The starting design is a 121-residue nanobody directed at a Myroides marinus protein containing the N-terminal domain of the ATP synthase F1 delta/epsilon subunit. All structures and outcomes here come from computational prediction, not measurement.

Target sequence: MSIVHKPIEVYIDNEDSDDGFYNLGFVMNREVGVLPHHVGLCRDFIEEPDYVYIEADDQIYGFLTNQISYEIKGTLLTITLLDEHVFYWNKEKTFTVEFDIINSKEIKHCLEVMCNFESI

Starting binder: EVQLLESGGGLVQPGGSLRLSCAASGFTFSNAFMSWVRQAPGKGPEWVSGISQSGIDTYYAASVKGRFTISRDNSKNTLYLQMNSLRAEDTAVYYCARSISMLGRVKARPRGQGTLVTVSS

Structure prediction before any mutation:
């Protein structure tokens, strides 16, 4: 039903460092006019600890939210926006991406850290 | 502990060139988006350039595009900034920073002392 994106690169910065940054990004393509090029989620536990930052293609489409959910089924990750925001290129609230199984442990951990808002 | 050590600054005449380096430690350098940020005397910080983890994607502020080139060597944990055609307005302390933006302007947190570039006749 939804389009399943197949990334050409995955960026995972999931280290527990004193910078407090966590980052998960998917690059779908670099072709002019084929959208989206990339989708990224990050959380800055020092300066913006209550929100995850979501960006696709350019900072002008970036936004902060803590109204987000995710679901992993096998190697499919679906991210759902639960507030007024939509993804800019198609105006939908869901993004589904297939990831390589070798990244599964790191992706799951990164999302558990970044999208856990219960301690707020 | 994340450490970022900038070097390569100095006094140069307008039209000159410098190459800045940043030695990184305390994190997996090849997993990080990296940026250069500069701060001129009496002004706020200004993002200059950014580079993806692999070095394939590079980004520049309009004020430096075409004159500056960002690069990285992941085997040496080192970030570079080649600065050509330097102008007086490029005078600043330059910092490297770990960043979280994949494209365009970046959120970045400098950690080092920076390296001073002075462009003066």
């Amino acid at each position: 039903m939804s389009i399943v994106h197949k990334p050409i690169e995955v960026y995972i910065d999931n280290e527990d460092s004193d910078d407090g940054f966590y980052n998960l990004g998917f690059v779908m393509n670099r072709e002019v006019g084929v959208l989206p090029h990339h989708v990224g989620l990050c959380r800055d536990f020092i300066e913006e600890p209550d929100y995850v930052y979501i960006e696709a293609d350019d900072q002008i489409y970036g936004f902060l939210t803590n109204q987000i959910s995710y679901e992993i089924k096998g190697t499919l990750l679906t991210i759902t926006l639960l507030d007024e925001h939509v993804f800019y290129w198609n105006k939908e609230k869901t993004f589904t991406v297939e990831f390589d199984i070798i990244n599964s442990k790191e992706i799951k951990h990164c999302l558990e850290v970044m999208c856990n808002f219960e301690s707020i | 502990e994340v450490q970022l050590l900038e070097s390569g600054g100095g006094l140069v005449q307008p039209g000159g060139s410098l190459r800045l380096s940043c030695a990184a430690s305390g994190f997996t350098f090849s997993n990080a988006f990296m940026s250069w940020v500069r701060q001129a005397p009496g002004k706020g910080p200004e993002w200059v350039s950014g580079i993806s983890q692999s070095g394939i994607d590079t980004y520049y502020a309009a004020s430096v595009k075409g004159r500056f080139t960002i690069s990285r060597d992941n085997s040496k944990n080192t970030l570079y900034l080649q600065m050509n055609s330097l102008r007086a307005e490029d005078t600043a302390v330059y910092y490297c920073a770990r960043s979280i933006s994949m494209l365009g302007r970046v959120k970045a947190r400098p950690r080092g002392q920076g390296t001073l570039v002075t462009v003066s006749s």

Numbering is sequential along each chain, and residues belong to the binder unless marked as the target's. The nanobody sits on a largely acidic surface, where Arg98, Lys107 and Arg109 of CDR3 form salt bridges. Phe33, Gln53 and Met102 gather around target Tyr11, while Ile56 and Asp57 meet target Arg30. Each step alters the incumbent, the best design so far.

## Step 1: positions 31 and 102

Is the binder worse or better with lysine in place of Asn31 and serine in place of Met102?

Prediction: It binds far worse, and both replacements are dropped. Asn31 in CDR1 only grazes the target, whereas Met102 in CDR3 rests against target Tyr11 and His38. Losing that packing may be the cause, but the variant cannot be placed reliably and the two changes are not separated.

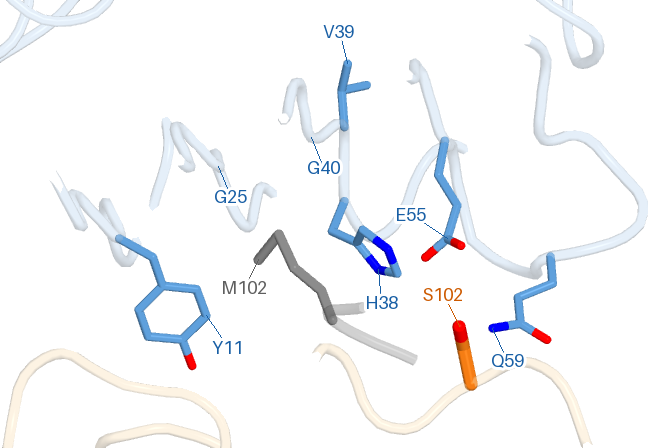
Serine (orange) in place of Met102 (gray), with the variant laid onto the earlier pose near target Tyr11, His38 and Glu55 (blue). The close-ups each come from a single predicted structure, whose polar contacts are dashed; the text goes by what most predictions agree on, which may be fewer bonds.

## Step 2: position 56

How does the variant with arginine in place of Ile56 bind, compared with the incumbent?

Prediction: It binds more weakly, so Ile56 stays. Either side chain at this CDR2 position lies against target Arg30, but arginine brings two positive charges together, which probably costs more than the contact provides.

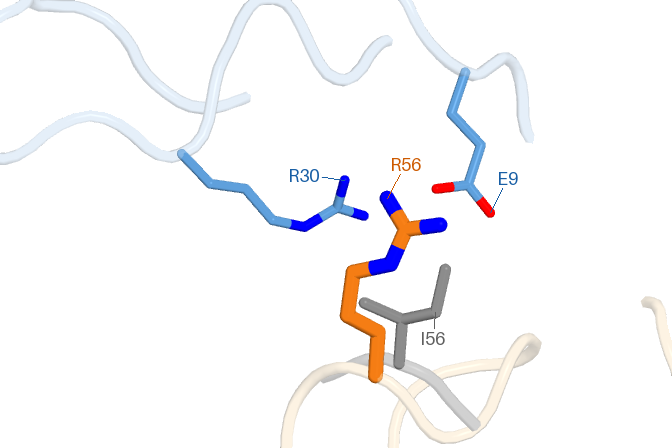
Arginine in place of Ile56, with target Glu9 and Arg30.

## Step 3: positions 100 and 103

In which direction do glycine in place of Ile100 and phenylalanine in place of Leu103 push binding?

Prediction: Upward, and this variant becomes the incumbent. In CDR3, Gly100 gives up most of the contact with target Phe21 and Cys42, while Phe103 keeps target His38 but leaves target Asp57 and Asp58. Elsewhere, Ser52 gains a hydrogen bond to target Tyr11, and Gln53 one to the backbone of target Ile12. The binder may settle differently, though neither replacement can take sole credit.

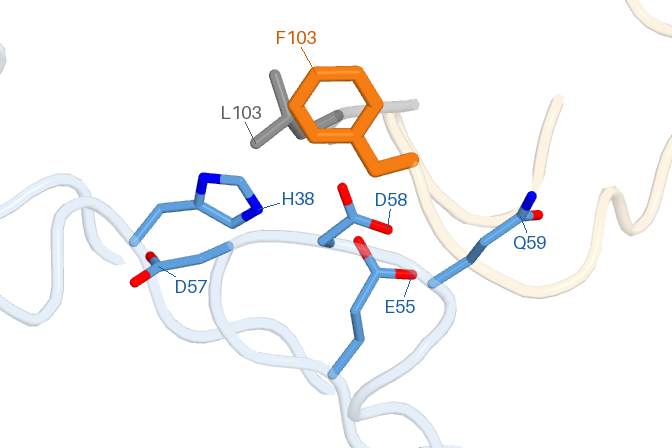
Phenylalanine in place of Leu103, with target His38, Asp57 and Asp58.

## Step 4: positions 57 and 105

Would asparagine in place of both Asp57 and Arg105 make a stronger or a weaker candidate?

Prediction: Weaker, it seems, and neither is kept. In CDR2, Asn57 turns a like-charge approach to target Glu9 into a hydrogen bond, but loses the salt bridge to target Arg30 and a hydrogen bond to target Tyr11. Position 105 in CDR3 only brushes target Gln59 either way. The lost bridge is a plausible cause, though removing a positive charge may also matter.

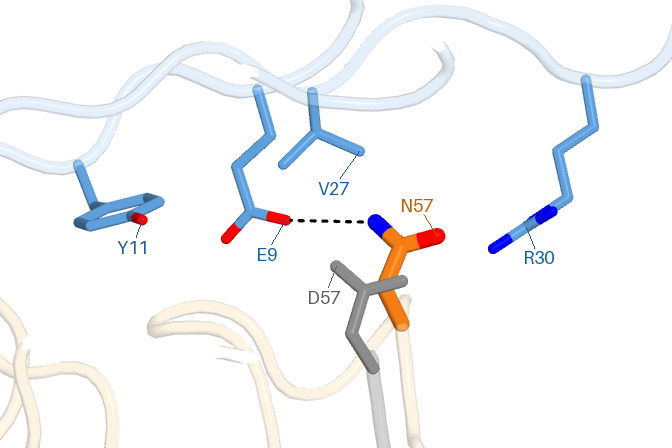
Asparagine in place of Asp57, with target Glu9, Tyr11 and Arg30.

## Step 5: position 33

Does the variant with valine in place of Phe33 bind more tightly than the incumbent?

Prediction: No, binding is essentially unchanged, and Phe33 stays. Its ring, in CDR1, touches target Tyr11 and Asn23, whereas the short valine makes no lasting contact. Hydrogen bonds from Ser52, Gln53 and Asp57 also disappear. The contacts do not explain why this costs so little.

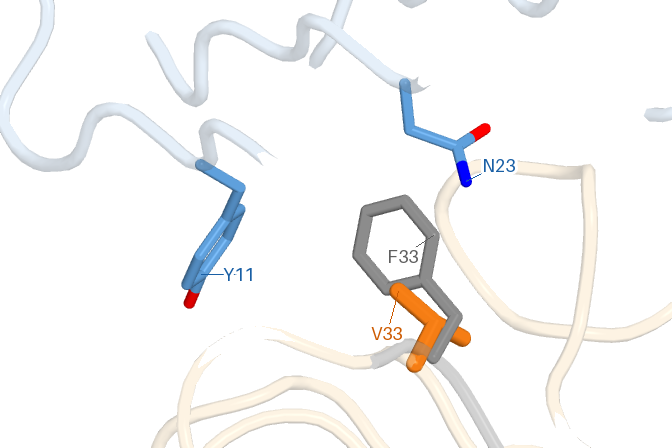
Valine in place of Phe33, with target Tyr11 and Asn23.

## Step 6: position 99

With tyrosine in place of Ser99, is the binder better or worse than the incumbent?

Prediction: It binds far worse, so Ser99 remains. This small CDR3 residue lies at the edge of contact with target Phe21 and Asn23. No dependable binding arrangement emerges with tyrosine, perhaps because its ring has no room.

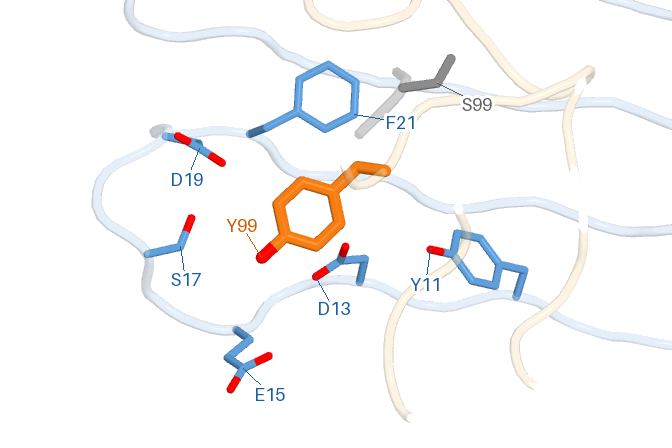
Tyrosine in place of Ser99, with target Tyr11, Asp13 and Phe21.

## Step 7: position 109

How does binding compare with the incumbent's when histidine stands in place of Arg109?

Prediction: It is weaker, and the replacement is set aside. Arg109 forms salt bridges with target Asp44 and Glu47, hydrogen-bonds to the backbone of target Asp19, and lies along target Phe21 and Ile46. Histidine retains some packing and hydrogen-bonds to target Asp44. Shorter and mostly neutral, it apparently cannot make up for the lost bridges and backbone bond.

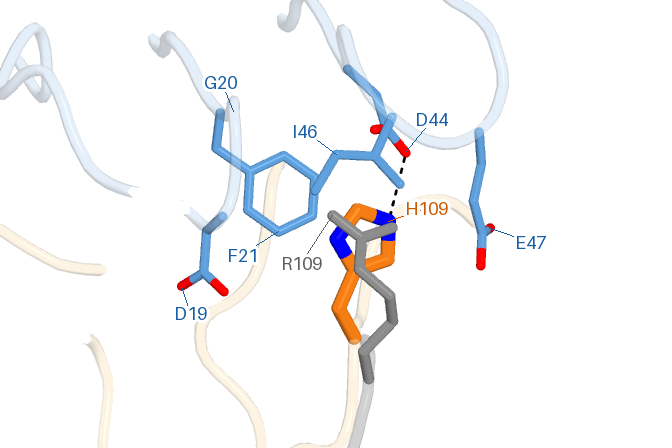
Histidine in place of Arg109, with target Asp19, Phe21, Asp44 and Glu47.

## Step 8: position 109

Which way does isoleucine in place of Arg109 move binding?

Prediction: Downward, so Arg109 is retained. Isoleucine touches only target Glu47 and offers neither charge nor side-chain hydrogen bonds. Lys107 picks up the bond to the backbone of target Asp19 but loses its bridge to target Glu48. Both results at 109 suggest that this acidic patch suits a long, positive side chain.

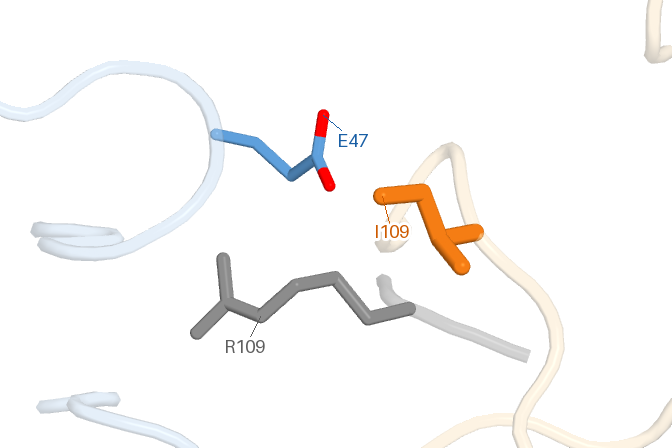
Isoleucine in place of Arg109, with the old binder laid onto the new pose near target Glu47.

## Step 9: positions 100 and 103

Would the candidate be stronger or weaker with arginine in place of Gly100 and leucine in place of Phe103?

Prediction: Weaker, it appears, and the incumbent stands. Arg100 gains salt bridges to target Asp44 and Glu47, and Leu103 adds contact with target Glu55 and Asp58. However, Lys107 loses its bridge to target Asp44 and its contact with target Tyr53. The new arginine may be displacing a neighbour that already serves this patch.

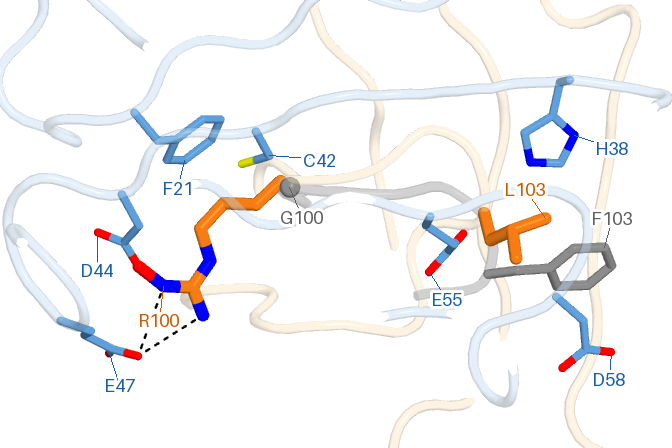
Arginine in place of Gly100 and leucine in place of Phe103, with target His38, Asp44, Glu47 and Asp58.

## Step 10: position 33

Is binding tighter than the incumbent's with isoleucine in place of Phe33?

Prediction: Yes, it is tighter, and Ile33 is carried forward. It stays against target Tyr11, which valine does not, while contact with target Asn23 and the hydrogen bonds from Ser52 and Gln53 are lost. Its extra carbon may explain the advantage over valine, but the contacts leave the gain over phenylalanine unexplained.

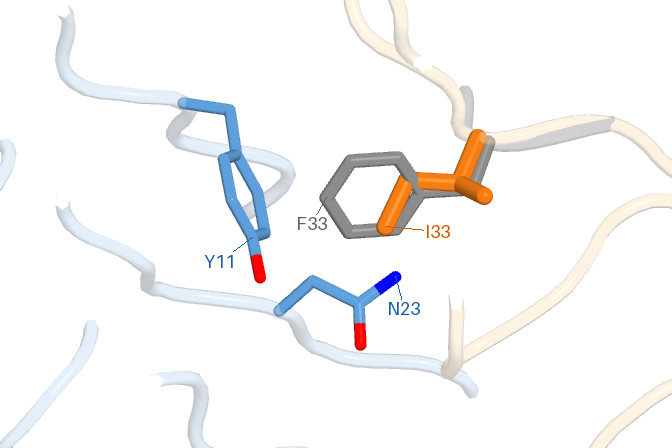
Isoleucine in place of Phe33, with target Tyr11 and Asn23.

## Step 11: positions 57 and 98

Do alanine in place of Asp57 and tyrosine in place of Arg98 leave a worse binder or a better one?

Prediction: A far worse one, and both are discarded. In the incumbent, Asp57 pairs with target Arg30, and Arg98 with target Asp13 and Asp19. Neither new residue is charged, and the variant finds no convincing position on the target. Lost charge pairing is a likely reason, with each replacement's share unknown.

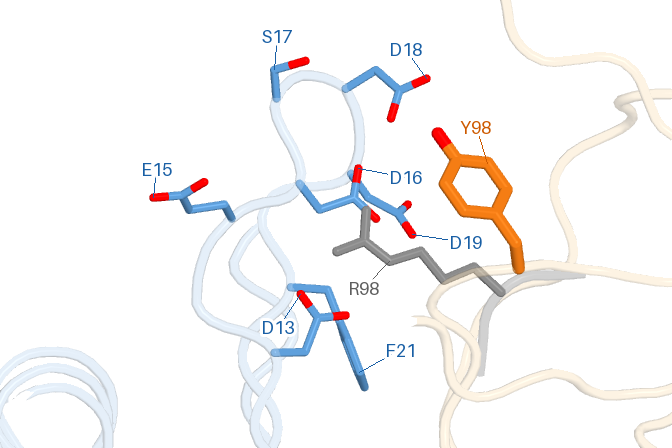
Tyrosine in place of Arg98, with target Asp13, Ser17, Asp19 and Phe21.

## Step 12: position 100

How does the variant with asparagine in place of Gly100 bind, relative to the incumbent?

Prediction: It binds more weakly, so Gly100 stays. Glycine hardly reaches target Phe21, Asn23 and Cys42, whereas asparagine presses against that cysteine. Crowding or reduced loop flexibility may outweigh the added contact.

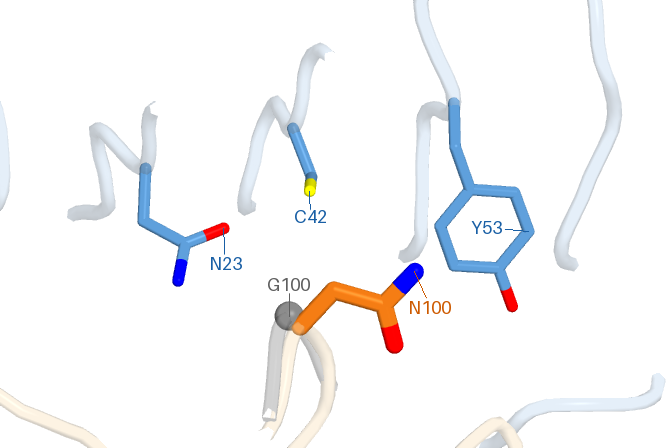
Asparagine in place of Gly100, with target Asn23, Cys42 and Tyr53.

## Step 13: position 105

In which direction does threonine in place of Arg105 push binding?

Prediction: Probably downward, and Arg105 is kept. Its backbone hydrogen bond to target Gln59 fades to a glancing contact with threonine. The branched residue may shift the loop, and it also removes a positive charge near an acidic surface.

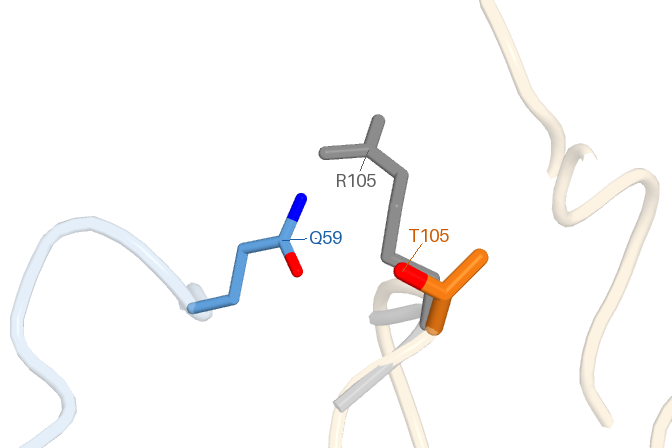
Threonine in place of Arg105, with target Gln59.

## Step 14: position 100

Would valine in place of Gly100 give a stronger or a weaker candidate?

Prediction: Weaker, it seems, leaving the incumbent unchanged. Valine restores the packing against target Phe21 and Cys42 seen with the original isoleucine. Since polar and nonpolar replacements both lose to glycine, small size or backbone freedom seems to matter more here than contact.

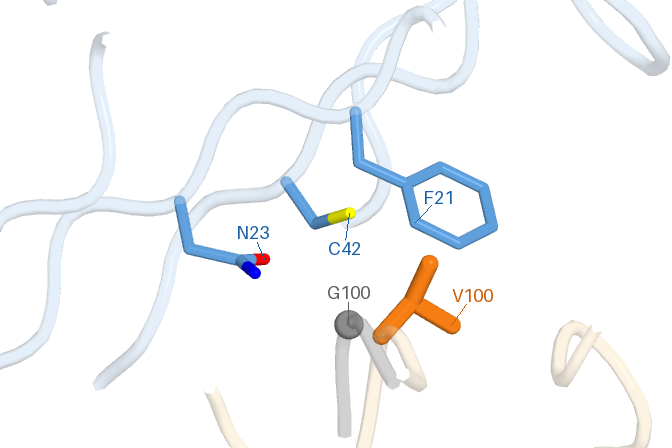
Valine in place of Gly100, with target Phe21, Asn23 and Cys42.

## Step 15: position 53

Does the binder hold the target more tightly with valine in place of Gln53?

Prediction: Yes, it binds more tightly and becomes the incumbent. This CDR2 residue keeps its contact with target Tyr11 and now also meets target Glu9, while binder Tyr59 gains a hydrogen bond to target His38. A compact nonpolar side chain may fit this target strand better than flexible glutamine.

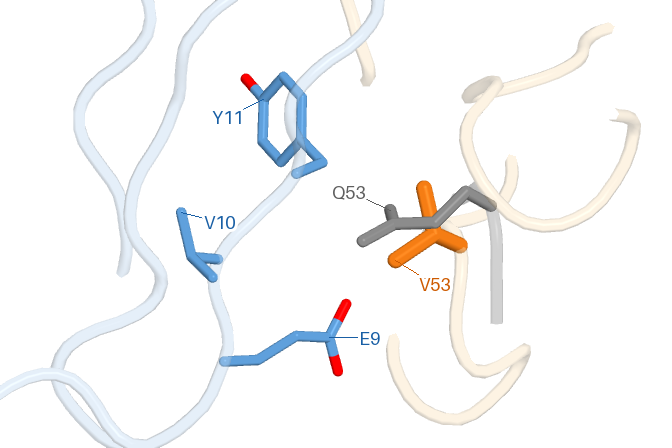
Valine in place of Gln53, with target Glu9, Val10 and Tyr11.

## Step 16: positions 31 and 103

Is the binder worse or better with lysine in place of both Asn31 and Phe103?

Prediction: It binds better, and both are kept. Where asparagine scarcely makes contact, Lys31 forms a salt bridge with target Glu106 and a backbone hydrogen bond with target Ile12. Lys103 preserves the backbone bond to target Gln59, adding one to target Glu55 and a salt bridge to target Asp58. Arg105 also gains a bridge to target Glu48, although Thr28 and Tyr59 lose hydrogen bonds. Both lysines plausibly suit their acidic neighbours, but their effects are not separated. Tolerance of Lys31 here points to Ser102 as the trouble in step 1, albeit in a different background.

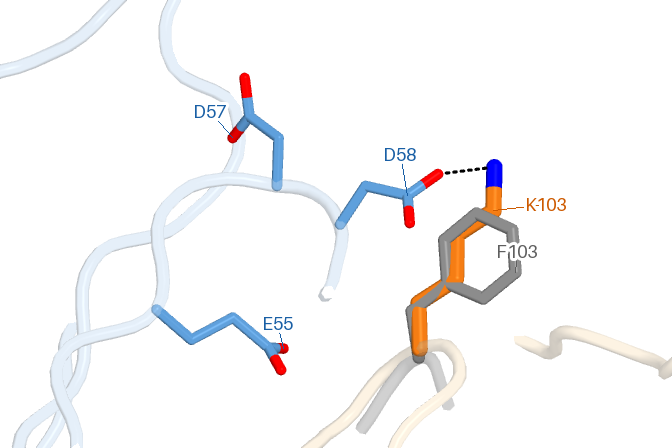
Lysine in place of Phe103, with target Glu55, Asp57 and Asp58.

## The design and its target

The best design overall comes from step 16 and is predicted to bind far better than the start, with a confidently modelled interface. It carries Lys31, Ile33, Val53, Gly100 and Lys103.

Final binder: EVQLLESGGGLVQPGGSLRLSCAASGFTFSKAIMSWVRQAPGKGPEWVSGISVSGIDTYYAASVKGRFTISRDNSKNTLYLQMNSLRAEDTAVYYCARSGSMKGRVKARPRGQGTLVTVSS

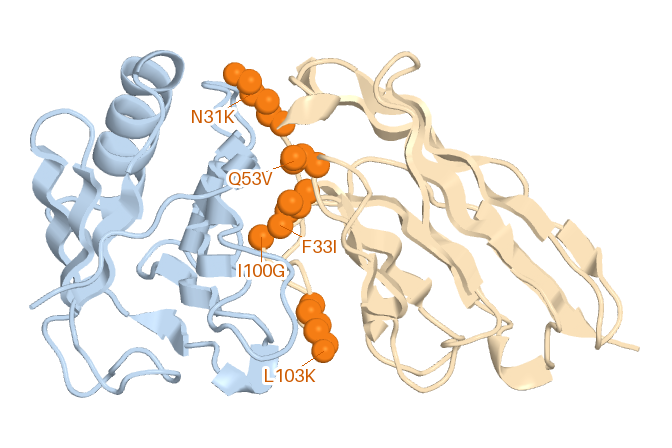
The final complex, with the target pale blue, the binder pale orange and side chains that differ from the start as orange spheres.

The predictions favor long, positive side chains facing the target's acidic groups. The evidence is clearest for Arg109, with Lys31, Arg98, Lys103, Arg105 and Lys107 also forming salt bridges. Target Arg30 calls for different partners, nonpolar Ile56 and acidic Asp57. Around target Tyr11, the favored residues are hydrophobic: Ile33, Val53 and Met102. Positions 99 and 100 do best small, as serine and glycine.

The predictions argue against a bulky ring at 99, a side chain at 100, a positive charge at 56 and loss of arginine at 109. Less directly, paired replacements caution against shortening Met102 or removing the charges at 57 and 98.